Reshaping a minibinder for an archaeal TusA family sulfurtransferase

The surface this binder covers is mostly helical, with exposed leucines and a tyrosine, a short stretch of loop carrying a cysteine and a proline, and a set of charged side chains, most of them positive. It belongs to a TusA family sulfurtransferase from Archaea. Every structure and binding outcome described here was computed rather than measured.

Target sequence: MTEHKLDITGKICPYCLLLVRKKVKTISSGDKLVVMTDHPPAATDTIPHDMKKQGNDISSEKVEPGLWKLIITKK

Starting binder, 75 residues: MDLELLEAFAEMVMDDKGDPRAYRLAAKLRDLVRSGDPSYWDVAQRLAEAMKDKDPILYRVGKSILENLERERNQ

In the starting model, the binder's first helix laid L5 against target Y15 and L18, and M12 against target L17, L18 and R21. Its fourth helix brought V61, S64 and I65 to the patch around target P14 and L18. Binder E4, E11, D16 and D55 formed salt bridges with the target's positive side chains. Each variant was made from the parent sequence, meaning the best binder so far, and compared with it.

Looking at F9W, the predicted binding verdict was neutral. This phenylalanine in the first helix only grazed target L18, and the larger tryptophan did the same, so the extra ring seems to have found little to do. The parent sequence stayed.

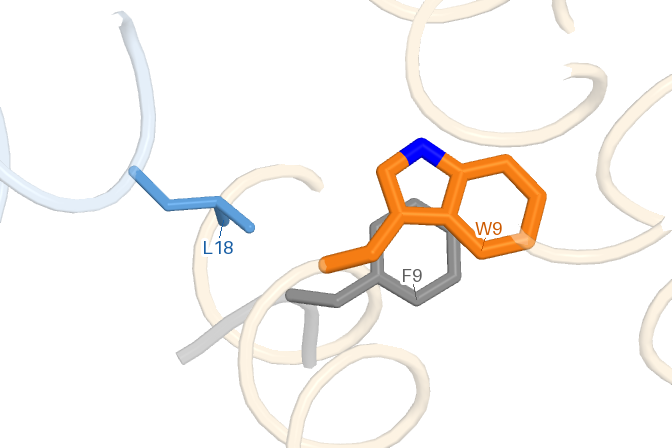
F9W beside target L18, with the old side chain in gray, the new one in orange and the target in blue. Only one of the repeated predictions is pictured each time, with dashes for its possible hydrogen bonds; the discussion ignores those that don't recur across predictions.

Following M12W, the modelled complex showed impaired binding. Methionine had rested against target L17, L18 and R21, with a backbone hydrogen bond to R21. The variant could not be placed reliably, though a rigid indole may fit poorly where a flexible chain had settled.

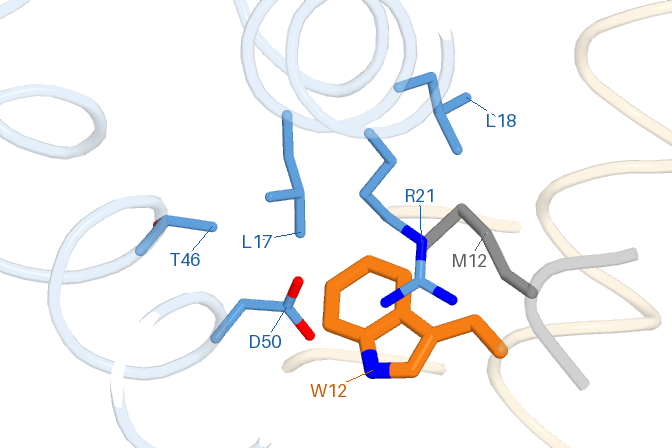
M12W with target L17, L18, R21, T46 and D50.

Under the S64V variant, interaction with the target was predicted to be essentially unaffected. Serine had touched target P14 from the fourth helix. Valine offers a proline ring more nonpolar surface, but the modelled arrangement was too uncertain to show whether they met.

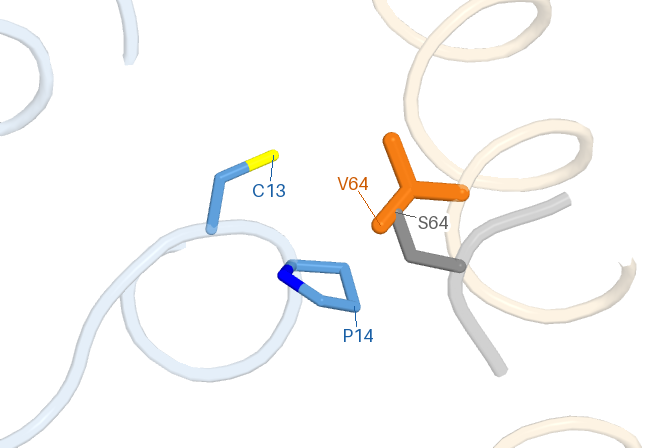
S64V with target C13 and P14.

For L5F+G18D+S64A, the model expected binding to hold. Binder L5 had contacted target Y15 and L18, and S64 target P14, while the loop residue G18 had no steady partner. No dependable pose emerged, leaving the roles of the new side chains unknown.

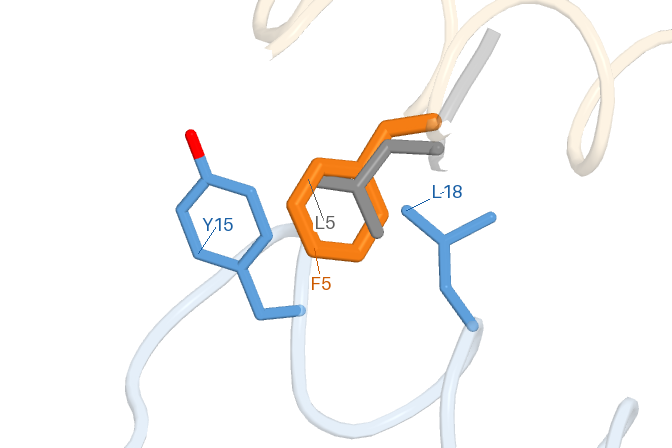
L5F with target Y15 and L18.

According to the prediction, E4A+E11Y+R60G made the binder worse at holding the target. The two glutamates had formed salt bridges with target K22 and K25, whereas binder R60 had only brushed target C13. Losing acids opposite lysines is a plausible cost, but the mutations came together and the new geometry was uncertain.

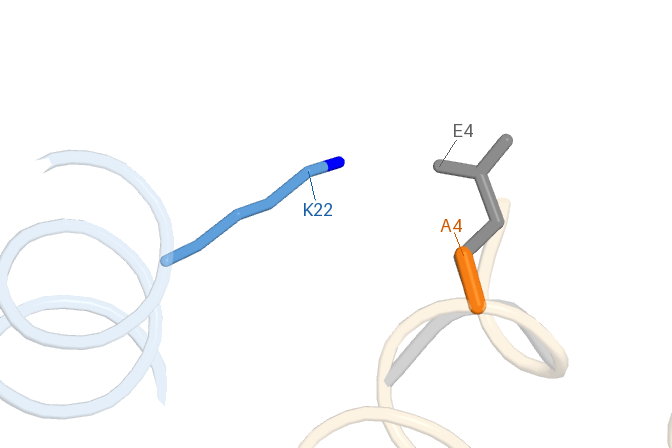
E4A beside target K22, with the variant laid onto the parent's pose.

Looking at L5Y, the computed verdict was neutral. Tyrosine covered target Y15 and L18 as leucine had, while binder I65 slipped off target P14. Position 5 apparently had room for a ring but gained no clear advantage from it.

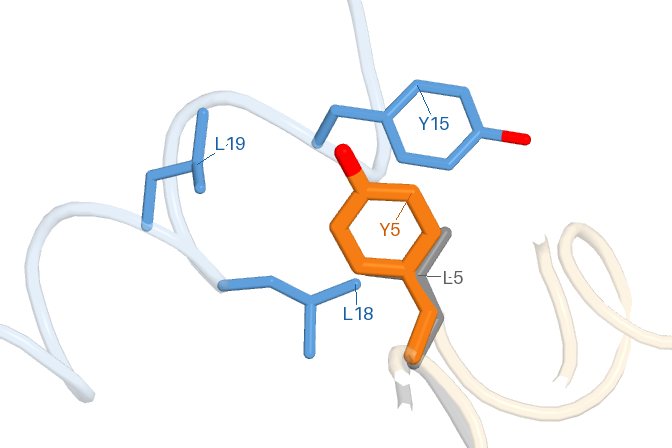
L5Y with target Y15, L18 and L19.

Following L5I+D15W+R60I, the complex showed weaker predicted binding. These mutations reshaped the leucine against target Y15 and L18, put a bulky ring in place of an acid near target R21 and K25, and removed an arginine that skimmed target C13. Without a trustworthy pose, none could be singled out.

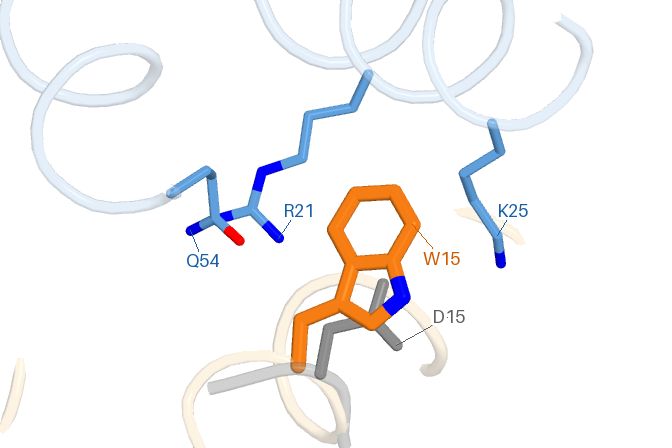
D15W with target R21, K25 and Q54, with the variant laid onto the parent's pose.

Under M12F+S64W+I65W, interaction with the target was predicted to be disfavoured. All three original side chains had lain on the patch formed by target P14, L17, L18 and R21. Large aromatics may have crowded it, although the model could not settle on a placement. The starting design remained the parent sequence.

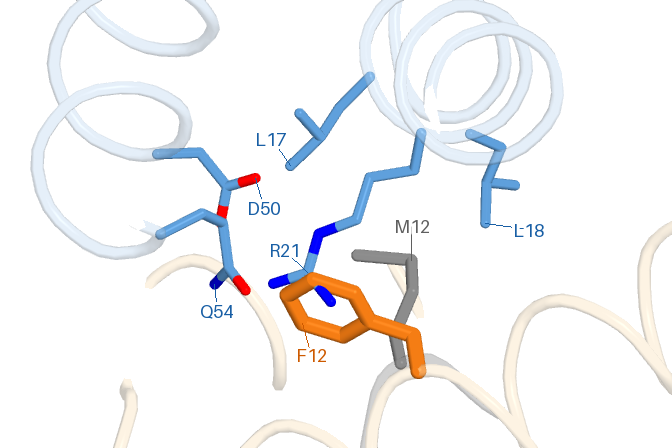
M12F with target L17, L18, R21, D50 and Q54, with the variant laid onto the parent's pose.

For L58Y, the model expected binding to rise sharply. Leucine, in the fourth helix, had made no steady target contact. Tyrosine reached target H49, D50 and K53 and hydrogen-bonded to D50, suggesting that a longer side chain with a polar tip suited this polar patch. Elsewhere, binder A8 settled against target L18, while M12 lost touch with target L17 and L18. This variant became the parent sequence.

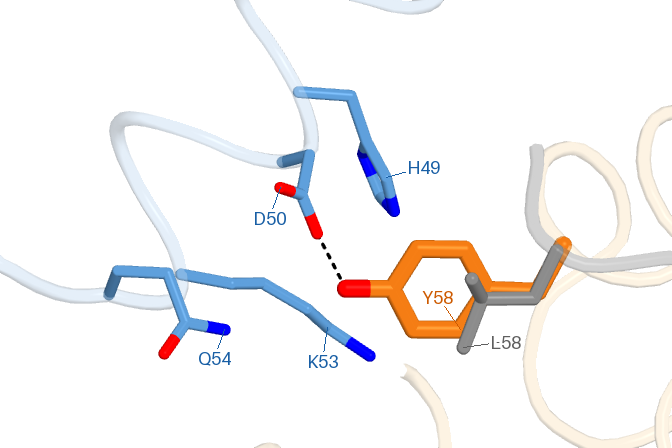
L58Y with target H49, D50, K53 and Q54, with the old binder laid onto the new pose.

According to the prediction, A8D made the binder better at holding the target. Aspartate kept alanine's contact with target L18 and added a salt bridge to target K22. That extra charge pair on the first helix probably explains the gain, and the mutation was carried forward.

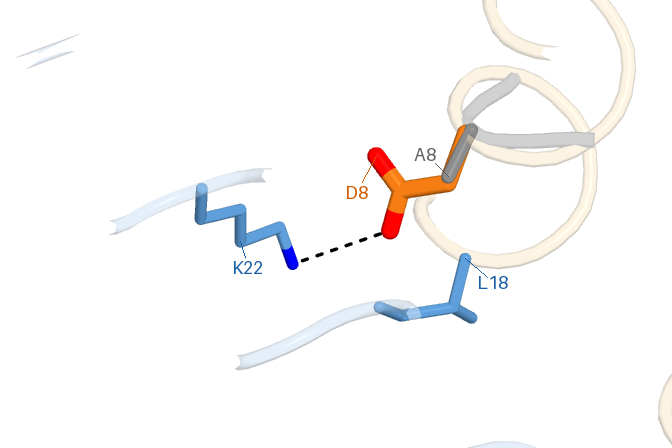
A8D with target L18 and K22.

Looking at V61I+S64T+N68R, all in the fourth helix, the predicted verdict was favourable. Valine had only skimmed the surface in the parent, whereas the longer isoleucine nestled against target L17 and L18. Threonine kept serine's packing against target C13 and P14 but lost its hydrogen bond to the C13 backbone. Arginine, like asparagine, lay against target Y15 and hydrogen-bonded to it. Binder M12 also regained both target leucines. Fuller nonpolar packing may have helped, though this variant alone could not divide the credit. All three mutations joined the parent sequence.

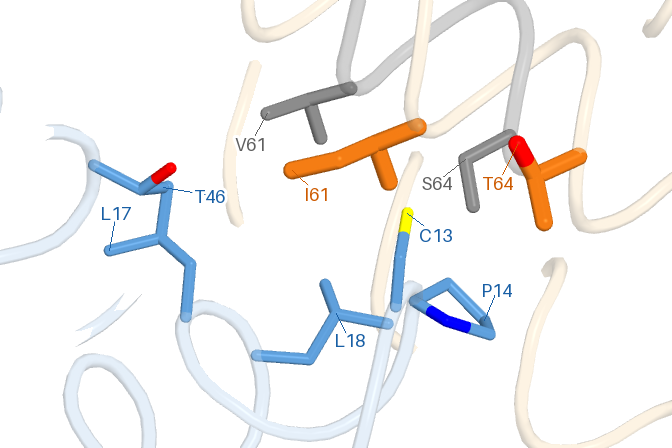
V61I and S64T with target C13, P14, L17, L18 and T46.

Following D2N+E11R+R68A, the modelled complex showed severely impaired binding. Position 2 lost a faint contact with target Y15, and alanine at 68 gave up both the packing and the hydrogen bond to that tyrosine. Arginine at 11 put a positive charge close to target K25. Repulsion and lost contact could both have contributed.

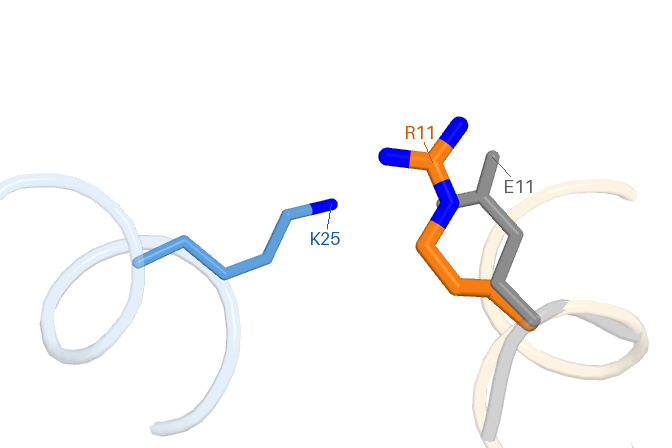
E11R beside target K25, with the old binder laid onto the new pose.

Under the I65W variant, interaction was predicted to be strongly disfavoured. Tryptophan touched target P14 as isoleucine had, but binder M12 came away from target L17 and L18, and binder D8 stopped packing against target K22. Some polar contacts formed elsewhere. The bulky ring may have disturbed the fit, though the contacts alone do not explain so large a drop.

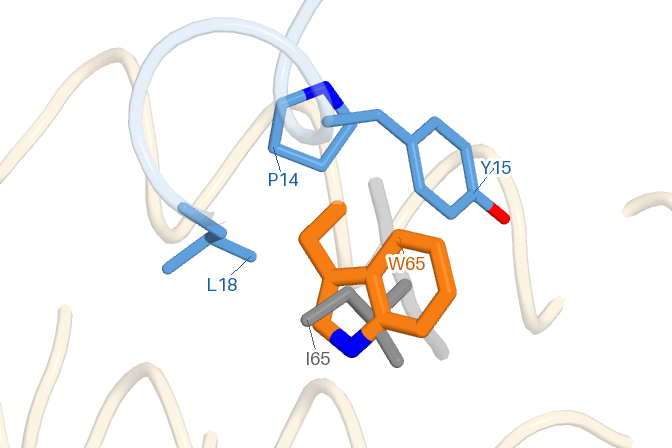
I65W with target P14, Y15 and L18.

For R68H, the model expected binding to fall. Histidine preserved both the packing and the hydrogen bond with target Y15, so the local contacts offer no clear explanation. Arginine's reach or charge may have mattered, and it stayed in the parent sequence.

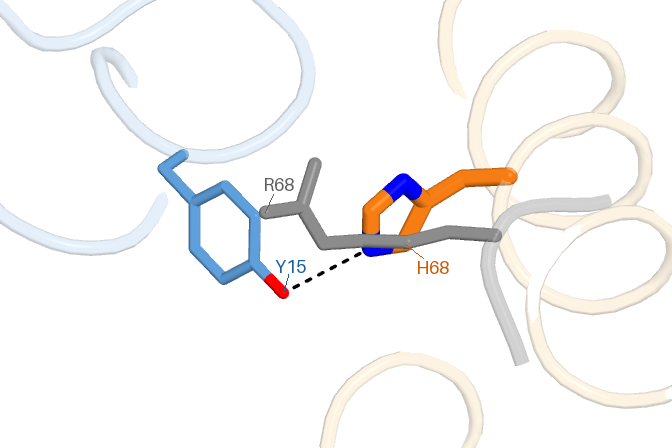
R68H beside target Y15.

According to the prediction, I57M left the binder about as good at holding the target. Both side chains leaned on target T46 and H49 from the fourth helix, and isoleucine was retained. Binder M12 lost the target leucines here too, a reminder that this shift need not signal weaker predicted binding.

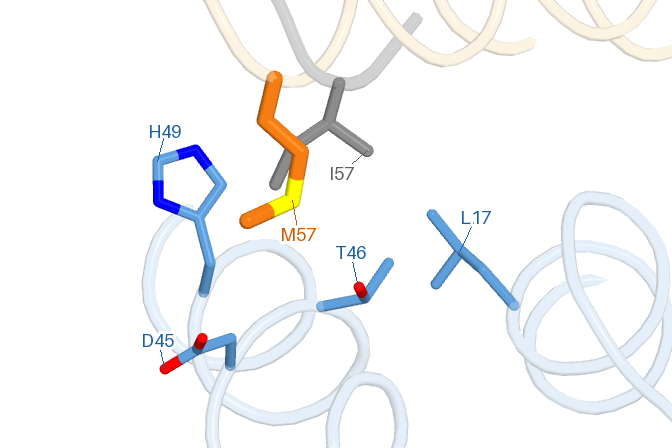
I57M with target L17, D45, T46 and H49.

Looking at R68N, the computed verdict was strongly unfavourable. The restored asparagine merely grazed target P14, losing arginine's hold on target Y15, and binder E4 lost its salt bridge to target K22. Asparagine had reached that tyrosine in an earlier parent, so the longer arginine may matter particularly alongside binder I61 and T64.

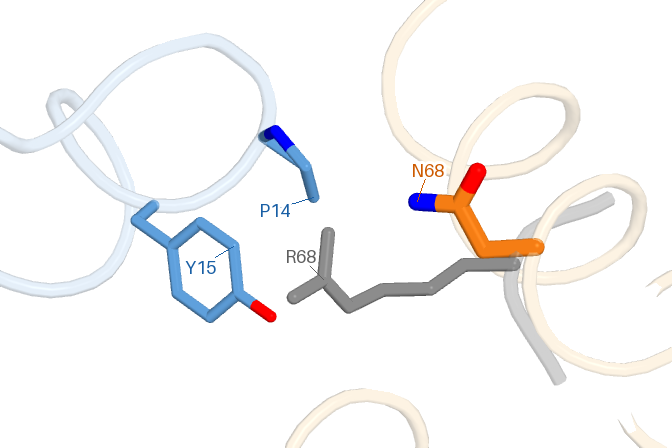
R68N with target P14 and Y15.

Following F9Y, the complex showed essentially unchanged predicted binding. Tyrosine made the same glancing contact with target L18 as phenylalanine, and its hydroxyl found no target partner. As with tryptophan earlier, the position looked peripheral, and phenylalanine stayed.

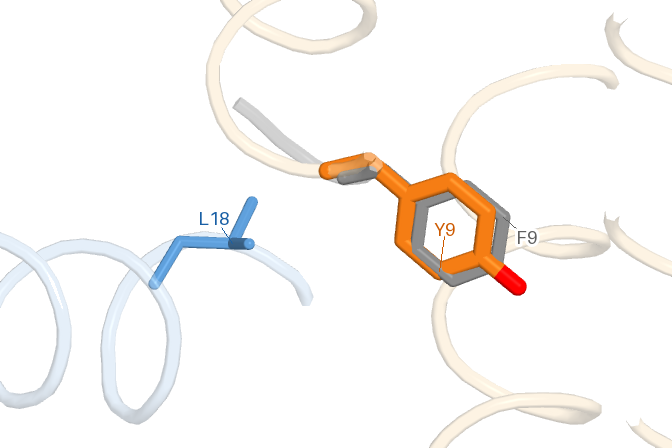
F9Y beside target L18.

Under D2M+L5W+I65T, interaction was expected to be strongly disfavoured. Tryptophan extended position 5's contact from target Y15 to L18 and L19, while methionine at 2 found no steady partner. Threonine at 65 only brushed target P14 and L18, where isoleucine had packed against the proline, and binder R68 lost its hydrogen bond to target Y15. These losses may have outweighed the added packing, and the variant was dropped.

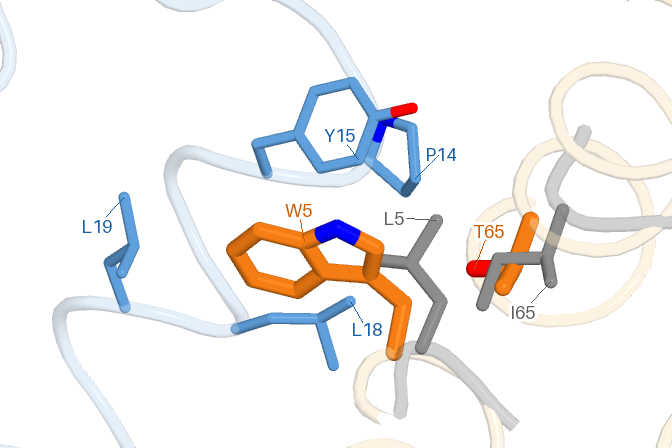
L5W and I65T with target P14, Y15, L18 and L19.

The best design overall carried A8D+L58Y+V61I+S64T+N68R. Its predicted binding was far better than that of the starting design, and its interface was modelled with confidence.

Final binder: MDLELLEDFAEMVMDDKGDPRAYRLAAKLRDLVRSGDPSYWDVAQRLAEAMKDKDPIYYRIGKTILERLERERNQ

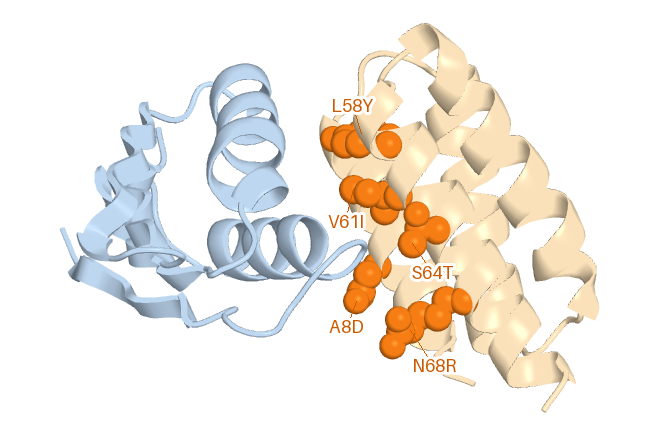
The whole final complex, with the target in pale blue, the binder in pale orange and the side chains that differ from the start as orange spheres.

Against this target, the predictions favour a nonpolar centre of moderately sized side chains: binder M12 and I61 on target L17 and L18, and binder T64 and I65 around target P14. They also favour two long side chains with polar tips. Tyrosine at 58 hydrogen-bonded to target R21 and D50 in the final model, and arginine at 68 held target Y15. Acids suit the positive surroundings, with binder E4 and D8 facing target K22, D15 facing target K25, and D16 facing target R21 and K53.

The substitutions tried singly at binder positions 5, 9 and 57 were tolerated without a predicted gain. The predictions argue against tryptophan at 12 or 65 and against shortening the arginine at 68. More tentatively, since those mutations came in groups, they also discourage removing or reversing the negative charges that face the target's lysines.